# Side-chain swaps in a minibinder against an Akkermansia Panacea domain protein

The target is the antitoxin SocA-like Panacea domain-containing protein from Akkermansia.

Target sequence: MANHTTTQKLCNWFIQQSTTKGRLLTPVKLNHLVILADWWHLHRNGGFLINERAEAWTSGPVLPSIYHEYKDQPPYSAIEHPSRRQPPLEEETDIIPFLEHIWNVYGKYTAQQLGRINTAPDSPWHQVQGRHGEAEHQQITREHVEAYFQSLTD

Starting binder sequence: SDEDLTDEELLEKQMSDVSVLELLQEIALEMIGSMFGKEAYEKAKKAAKKILRRRIRKAPQVRKMLGI

Folding the sequences together gives this model.
């Protein structure tokens, strides 16, 4: 894959944007920003940006590694710095202009707004959630994401 | 959670959901234009009203209130 990274490196990058731009970032908002980056990357470039797949949980799409990183802290706590498990993204990587665009468009929205966007009708989450329920945590597949982006022009 | 709401509260929530769907459409158009250029933006914009109406009718709370 020409452009590929890890969930943890994207987390580091978005946390640094939040810190330098002074916008609140919670685990729920971080989850949605990384997911949106991965899904738009698929649409723009024909391939996912990260190996981890989001899963359809009851309240919305979730990257399990992000959930597990933050599950043991206060529910509305701001993230102020990356953890030791979240290494920095390489400065010379091709994806930084793309990530800046994701941040410029989506970074101004609250976690609640991003969650509503990512659970809207036709969203990849919405395509899956009605079939399997939270206990199964169904993966949101390439086909679900592609169908969503096709629906934007149909 | 939504099952505990009165009809009036459900309608207010649905009106809020419609504004989120409008926001989603505006964001999608901005992303399409910036990533794929003006022609793609104009094609998506031409379709936008139809797509928004489709999403509104698919929203579970709207379907329940409309009986569909």
């Amino acid at each position: 894959m020409a452009n590929h990274t890890t969930t943890q490196k994207l987390c580091n990058w978005f946390i640094q944007q939040s810190t330098t731009k002074g916008r609140l970032l919670t685990p729920v908002k971080l989850n949605h920003l990384v997911i949106l980056a991965d899904w738009w990357h698929l649409h723009r470039n024909g391939g996912f940006l990260i190996n981890e797949r989001a899963e359809a949980w009851t309240s919305g799409p979730v990257l399990p590694s992000i959930y597990h990183e933050y599950k043991d802290q206060p529910p509305y706590s701001a993230i102020e710095h990356p953890s030791r498990r979240q290494p920095p993204l390489e400065e010379e990587t091709d994806i930084i202009p793309f990530l800046e665009h994701i941040w410029n468009v989506y970074g101004k929205y609250t976690a609640q707004q991003l969650g509503r966007i990512n659970t809207a009708p036709d969203s990849p989450w919405h395509q899956v959630q009605g079939r399997h329920g939270e206990a199964e945590h169904q993966q949101i597949t390439r086909e679900h994401v592609e169908a969503y982006f096709q629906s934007l022009t149909d | 959670s939504d099952e505990d709401l009165t009809d009036e509260e459900l309608l207010e929530k649905q009106m809020s959901d419609v504004s989120v769907l409008e926001l989603l459409q505006e964001i999608a158009l901005e992303m399409i234009g910036s990533m794929f250029g003006k022609e793609a933006y104009e094609k998506a914009k031409k379709a936008a009203k139809k797509i928004l109406r489709r999403r509104i009718r698919k929203a579970p709370q709207v379907r329940k209130m409309l009986g569909i």

All structures and binding outcomes here are computed predictions, untested by experiment.

## Trial 1: Ile32Val and Lys58Glu

Problem: Ile32, in the binder's first helix, rests against target Trp40 and Leu152. Lys58, in its second helix, touches target Pro121 and forms a salt bridge with target Asp122. What happens with Ile32Val and Lys58Glu together?

Solution: The pair is predicted to impair binding, so the start remains the running best. No reliable pose emerges. Glutamate may repel target Asp122 and valine may pack less fully, but their effects cannot be separated.

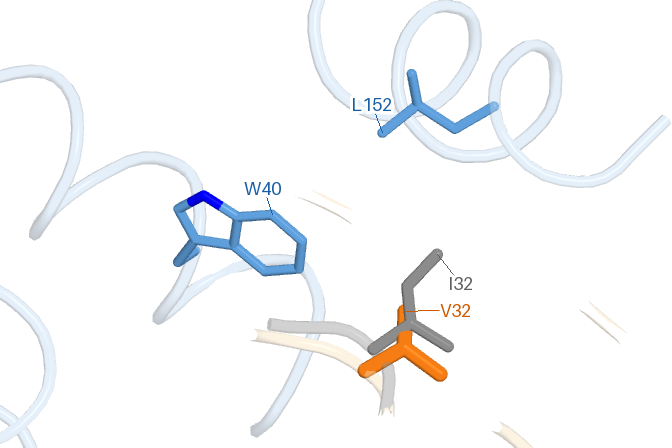
Ile32Val beside target Trp40 and Leu152, with the old side chain gray, the new one orange and target residues blue. Only one of the repeated predictions is pictured each time, with dashes for its possible hydrogen bonds; the text goes by what most predictions agree on, which may be fewer bonds.

## Trial 2: Ala28Lys and Met35Gly

Problem: In the first helix, binder Ala28 meets target Leu152, and binder Met35 lies against target Trp40, Arg44 and Phe98. How do Ala28Lys and Met35Gly fare?

Solution: They are predicted to be severely damaging and are dropped. The binder's placement becomes uncertain. Lysine may crowd a nonpolar spot, while glycine removes a side chain and could loosen the helix.

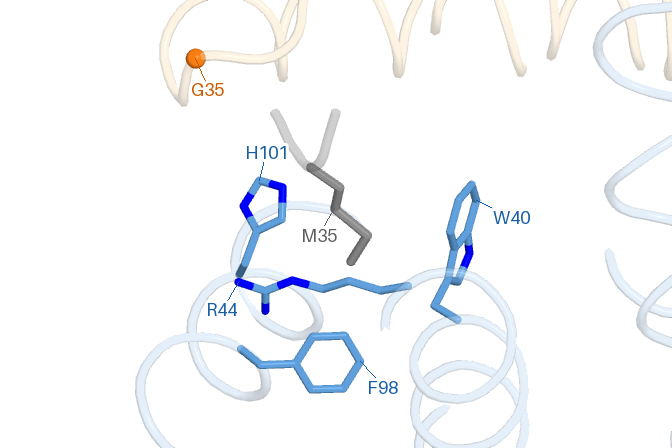
Met35Gly, laid onto the earlier pose, with target Trp40, Arg44, Phe98 and His101.

## Trial 3: Glu30Asp and Ile51Phe

Problem: Binder Glu30 touches target Val105, while Ile51 in the second helix contacts target Leu152, Thr153 and Asp154. What follows from Glu30Asp with Ile51Phe?

Solution: This combination is expected to reduce affinity, and neither swap stays. Without a dependable pose, aspartate's shorter reach and phenylalanine's bulk are only possible explanations.

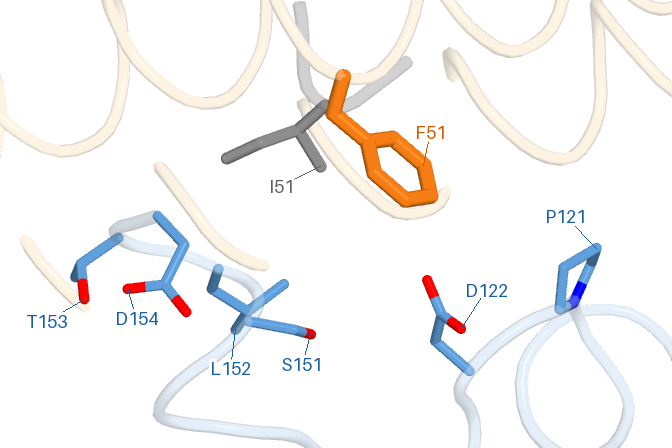
Ile51Phe among target Pro121, Asp122 and Ser151 through Asp154.

## Trial 4: Met35Gln

Problem: Met35Gln alone changes the binder side chain lying against target Trp40, Arg44 and Phe98. Can glutamine stand in for methionine?

Solution: The swap is predicted to impair binding and is discarded. The new contacts cannot be assigned reliably. Glutamine has similar length, so its polar amide is the likely mismatch with these aromatic rings.

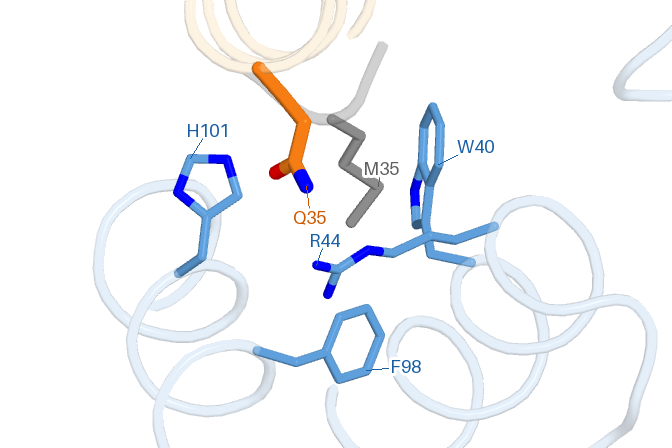
Met35Gln, laid onto the earlier pose, with target Trp40, Arg44, Phe98 and His101.

## Trial 5: Lys13Arg and Ile27Glu

Problem: In the binder's first helix, Lys13 has no consistent target contact, whereas Ile27 leans on target Tyr106 and Tyr109. What do Lys13Arg and Ile27Glu do?

Solution: Together they are predicted to be damaging, leaving the running best unchanged. The pose is unresolved. A charge against the tyrosine rings is a plausible cost, though neither swap is tested alone.

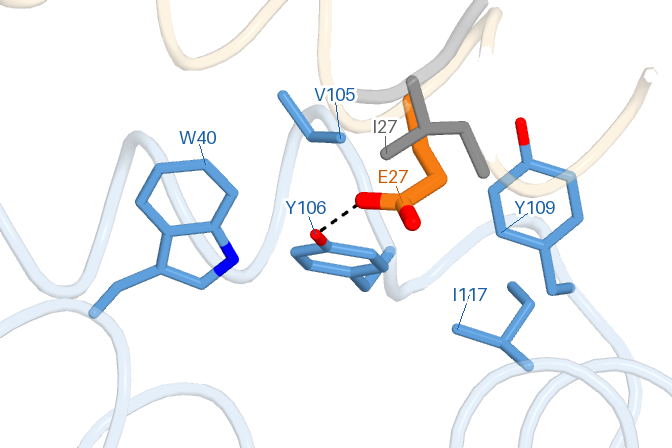
Ile27Glu with target Trp40, Val105, Tyr106, Tyr109 and Ile117.

## Trial 6: Lys58Val

Problem: Binder Lys58 touches target Pro121 and pairs with target Asp122. What is the effect of Lys58Val?

Solution: It is expected to reduce affinity, so lysine stays. Valine makes no lasting target contact, although binder Arg55 now presses against target Asp122. Losing the lysine's salt bridge probably matters, which also fits trial 1.

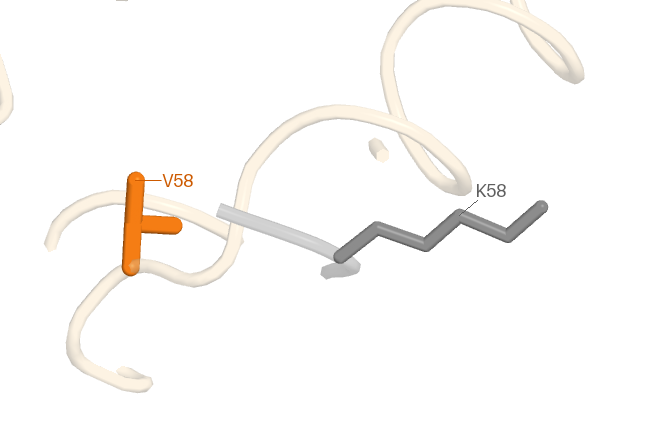
Lys58Val, with the old binder laid onto the new pose and no target residue near enough to draw.

## Trial 7: Glu30Lys and Arg54Met

Problem: Binder Glu30 contacts target Val105. Arg54, in the second helix, forms a salt bridge with target Asp122 and a hydrogen bond to the backbone of target Ser151. How do Glu30Lys and Arg54Met compare?

Solution: The pair is predicted to impair binding and is set aside. No trustworthy pose results. Methionine cannot reproduce arginine's polar bonds, and binder Lys30 might repel nearby target Lys108, so either could contribute.

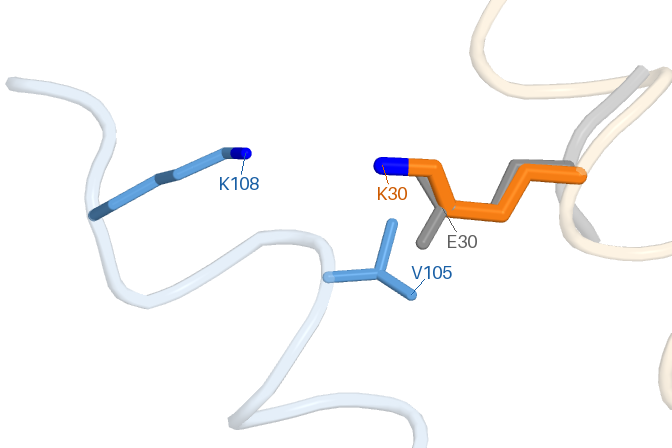
Glu30Lys near target Val105 and Lys108.

## Trial 8: Lys50Arg

Problem: Binder Lys50, in the second helix, only grazes target Asp154. Does Lys50Arg make a difference?

Solution: The swap is predicted to improve binding and enters the running best. Arginine brushes both Thr153 and Asp154 of the target. Its broad, positive tip may suit the acidic end of the target chain, though such light contacts explain little.

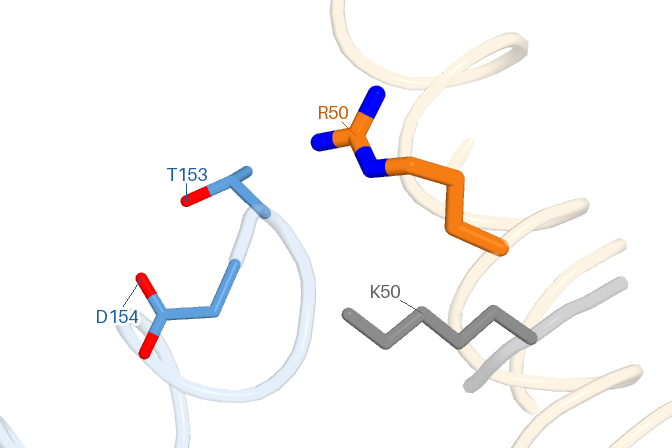
Lys50Arg beside target Thr153 and Asp154.

## Trial 9: Ile27Tyr and Met31Tyr

Problem: Binder Ile27 meets target Tyr106 and Tyr109. One turn along, binder Met31 nestles against target Trp40, Val105 and Tyr106. How does this surface receive Ile27Tyr and Met31Tyr?

Solution: The swaps are expected to reduce affinity sharply and are rejected. The binder cannot be placed with confidence. Two rigid rings may be too bulky for a surface already lined with aromatic side chains.

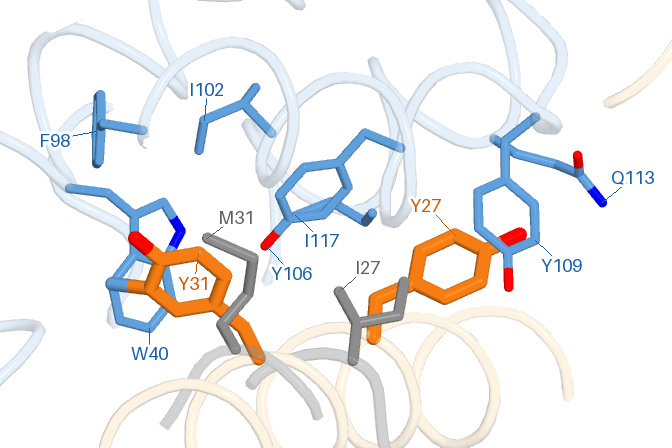
Ile27Tyr and Met31Tyr amid target residues including Trp40, Ile102, Tyr106 and Tyr109.

## Trial 10: Arg55Gln

Problem: Binder Arg55, in the second helix, forms a salt bridge with target Asp122. What does Arg55Gln change?

Solution: It is predicted to be tolerated, with no clear gain, so the running best keeps arginine. Glutamine has no stable target contact. The bridge seems dispensable, perhaps because binder Arg54 and Lys58 still supply positive charge nearby.

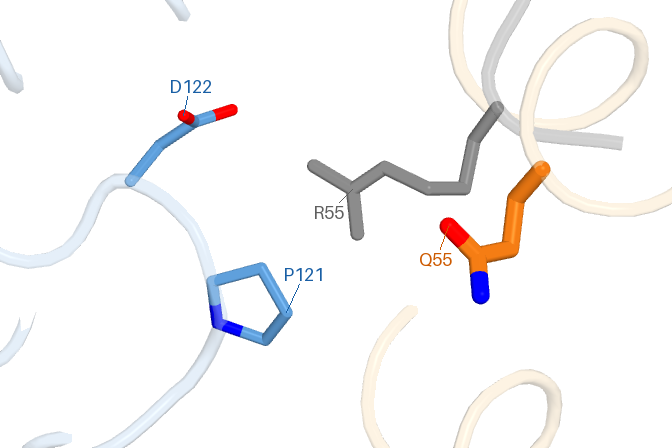
Arg55Gln near target Pro121 and Asp122.

## Trial 11: Arg50His

Problem: Binder Arg50 lightly touches target Thr153 and Asp154. How does Arg50His fare?

Solution: Histidine is predicted to be damaging, and arginine remains. Position 50 loses steady contact, and binder Ser34 loses its hydrogen bond to target His101, although binder Glu30 gains a salt bridge to target Lys108. Shorter and mostly uncharged, histidine probably lacks the reach and charge of lysine or arginine.

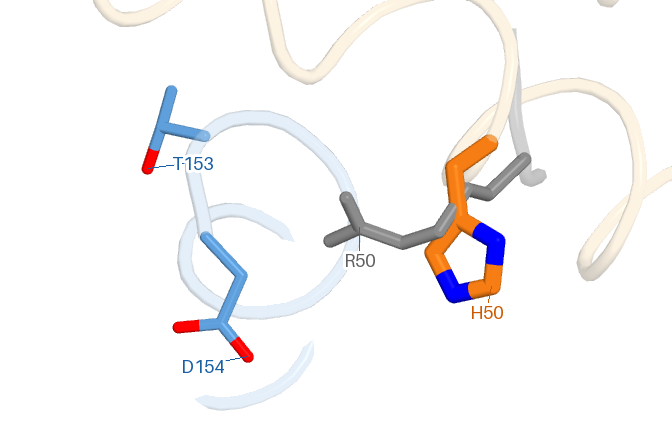
Arg50His beside target Thr153 and Asp154.

## Trial 12: Val20Ala and Ile51Gln

Problem: Binder Val20, in the first helix, rests on target Arg116, and binder Ile51 on target Leu152 and Thr153. What comes of Val20Ala with Ile51Gln?

Solution: The pair is predicted to be advantageous, and both join the running best. Binder Ala20 meets target Ala120, while binder Gln51 skims target Asp122, Ser151 and Leu152. Binder Ser19 gains a hydrogen bond to target Arg116. Alanine may let the helix settle closer, and glutamine may suit its partly polar surroundings, but the credit cannot be divided.

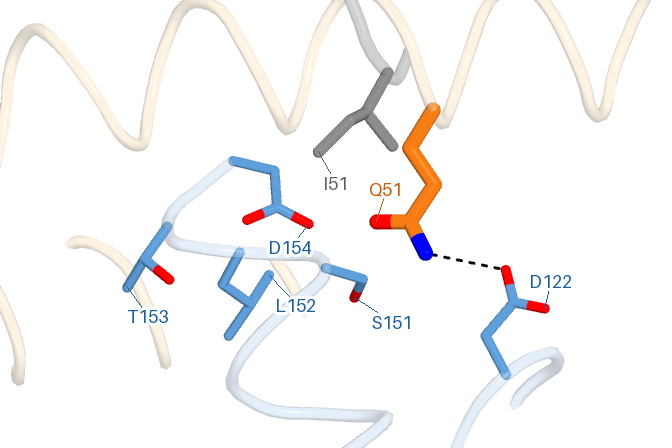
Ile51Gln with target Asp122 and Ser151 through Asp154.

## Trial 13: Gln61Ala

Problem: Gln61, in the binder's third helix, has no regular partner on the target. Does Gln61Ala matter?

Solution: The swap is predicted to be neutral and is not kept. Alanine likewise finds no partner, suggesting that this position lies outside the interface.

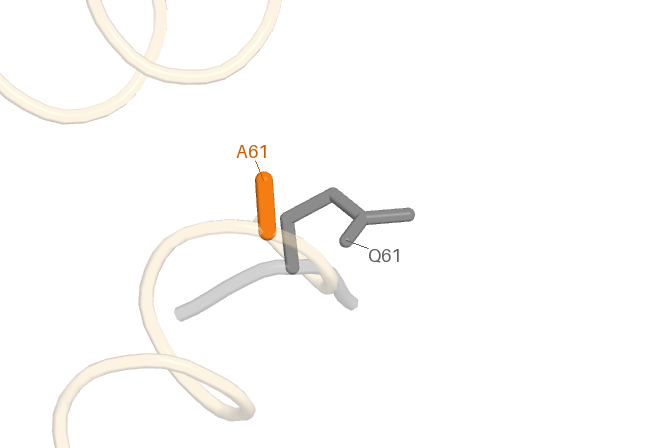
Gln61Ala, with no target residue close enough to show.

## Trial 14: Leu23Ile

Problem: Binder Leu23, in the first helix, now lies against target Ile117. What happens when Leu23Ile moves the side chain's branch point?

Solution: This is predicted to impair binding, so leucine stays. Isoleucine holds no steady contact, and binder Ser19 and Ala20 lose their links to target Arg116 and Ala120. Branching nearer the backbone may disturb how this stretch sits.

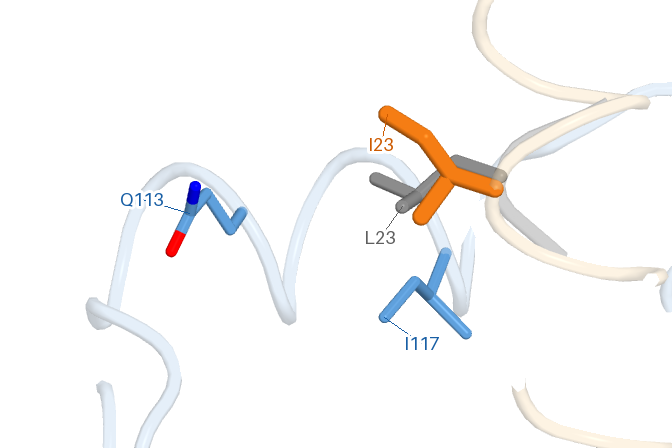
Leu23Ile near target Gln113 and Ile117.

## Trial 15: Ala47Lys

Problem: Binder Ala47, in the second helix, makes faint contact with target Ser151, Leu152 and Asp154. What does Ala47Lys bring?

Solution: It is predicted to be strongly damaging and is dropped. Lysine hydrogen-bonds to the backbone of target Ser151, but binder Asp17, Ser19 and Ala20 lose their respective contacts with target Pro121, Arg116 and Ala120. The long side chain may tilt the binder, trading distant contacts for a local bond.

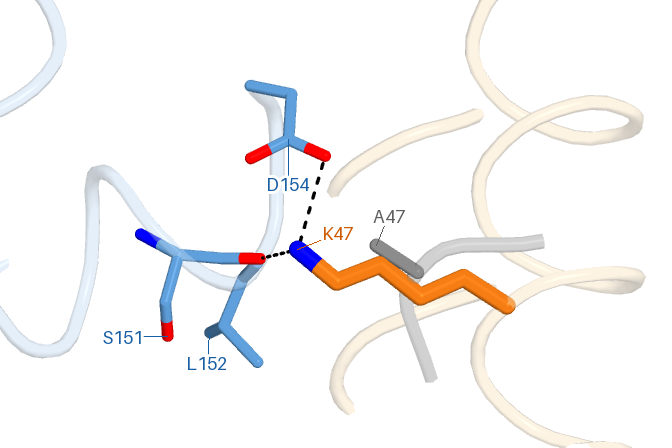
Ala47Lys beside target Ser151, Leu152 and Asp154.

## Trial 16: Ile32Leu and Met35Ile

Problem: Binder Ile32 contacts target Trp40 and Leu152, and binder Met35 contacts target Arg44 and Phe98. How do Ile32Leu and Met35Ile, both nonpolar, perform?

Solution: They are expected to reduce affinity greatly, and neither is retained. Leucine keeps both partners, but binder Ile35 loses target Phe98, and binder Ser19 loses its hydrogen bond. Side-chain shape appears to matter here, although either swap could be responsible.

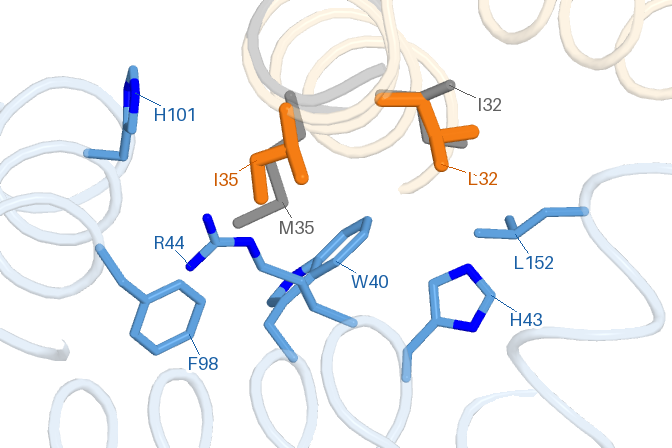
Met35Ile and Ile32Leu with target Trp40, His43, Arg44, Phe98, His101 and Leu152.

## Trial 17: Ser34His

Problem: Binder Ser34, in the first helix, just reaches target His101. What is the result of Ser34His?

Solution: The swap is predicted to impair binding severely, so serine remains. Histidine only brushes target His101 and Val105, and binder Ser19 again loses its bond to target Arg116. The ring may shift the helix, but the contacts do not explain so large a loss.

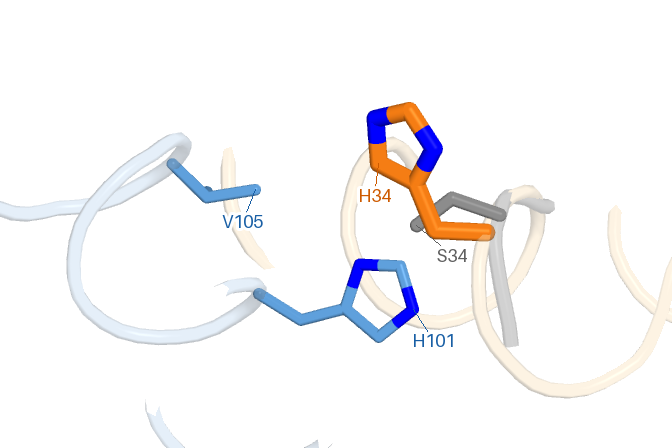
Ser34His near target His101 and Val105.

## Trial 18: Leu24Ala

Problem: Binder Leu24, in the first helix, sits against target Ile117, Ala120 and Tyr148. What follows from Leu24Ala?

Solution: It is expected to enhance affinity and becomes part of the running best. Alanine keeps only target Ile117, but binder Leu21, Ala28 and Ala47 now pack against target Pro121, Leu152 and Thr153, respectively. Less bulk probably lets the surrounding surfaces meet more closely.

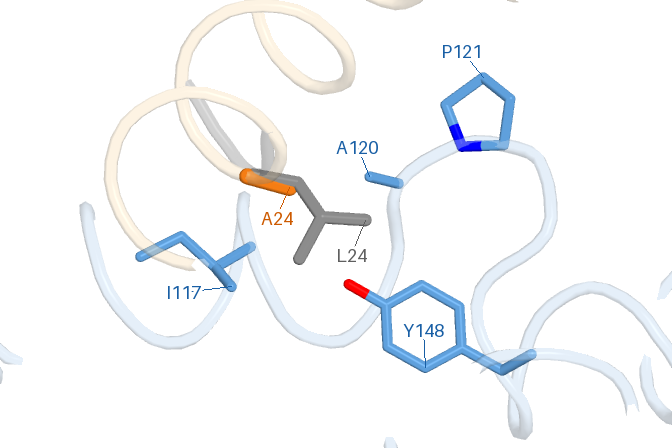
Leu24Ala with target Ile117, Ala120, Pro121 and Tyr148.

## Trial 19: Ile27Ala and Arg55Gln

Problem: Binder Ile27 touches target Tyr106, Tyr109 and Ile117, while binder Arg55 now rests on target Pro121. How do Ile27Ala and Arg55Gln fare together?

Solution: The pair is predicted to improve binding, and both are kept. Alanine retains the two tyrosines and glutamine the proline. Binder Leu23 gains target Tyr109, Gln113 and Arg116, though binder Met35 loses target Arg44. Since Arg55Gln is neutral in trial 10, closer seating through alanine is plausible, but that comparison involves a different running best.

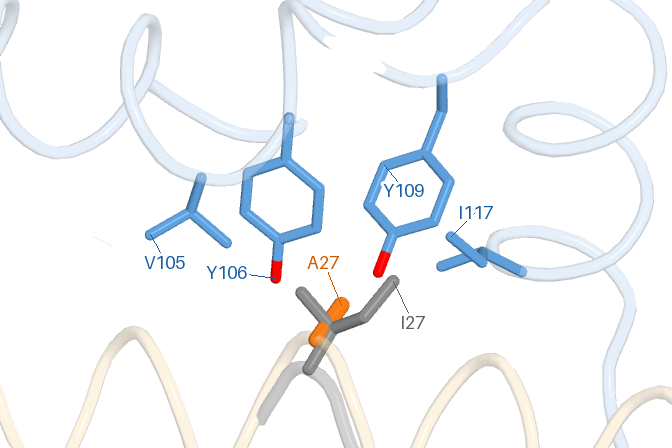
Ile27Ala among target Val105, Tyr106, Tyr109 and Ile117.

## The overall best design

The best design carries Val20Ala, Leu24Ala, Ile27Ala, Lys50Arg, Ile51Gln and Arg55Gln. Together they are predicted to improve binding greatly over the start, with a confidently modelled interface.

Final binder sequence: SDEDLTDEELLEKQMSDVSALELAQEAALEMIGSMFGKEAYEKAKKAAKRQLRRQIRKAPQVRKMLGI

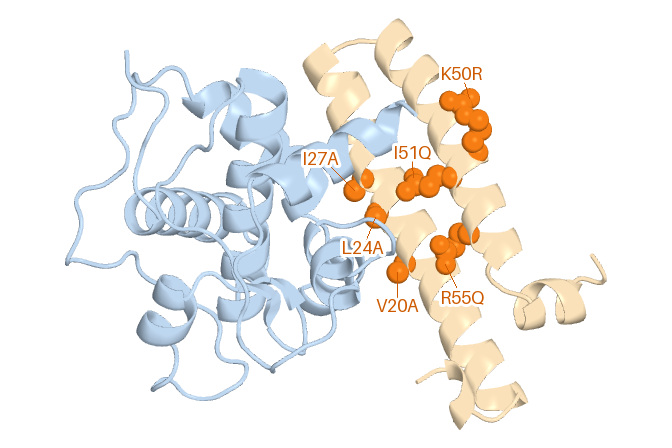
The final complex, with the target pale blue, the binder pale orange and side chains that differ from the start as orange spheres.

## What this target wants from a binder

The predictions favor a first helix that mixes small side chains with longer nonpolar ones. Alanines at binder positions 20, 24 and 27 face target Tyr106, Tyr109, Arg116, Ile117 and Ala120, with binder Leu23 packing alongside. Binder Ala28, Met31, Ile32 and Met35 surround target Trp40, and position 35 appears to need a flexible, nonpolar chain. Binder Ser19, Glu30 and Ser34 add polar links to target Arg116, Lys108 and His101, respectively.

On the second helix, the predictions favor a small residue at 47, arginine at 50 to reach the backbone of target Asp154, and lysine at 58. Binder Gln51 supplies a hydrogen bond to target Asp122, and position 55 needs no charge.

Single swaps argue against isoleucine at binder position 23, histidine at 34 or 50, glutamine at 35, lysine at 47 and valine at 58. Paired swaps suggest, less firmly, avoiding charge at 27 or 28 and aromatic bulk at 27, 31 or 51.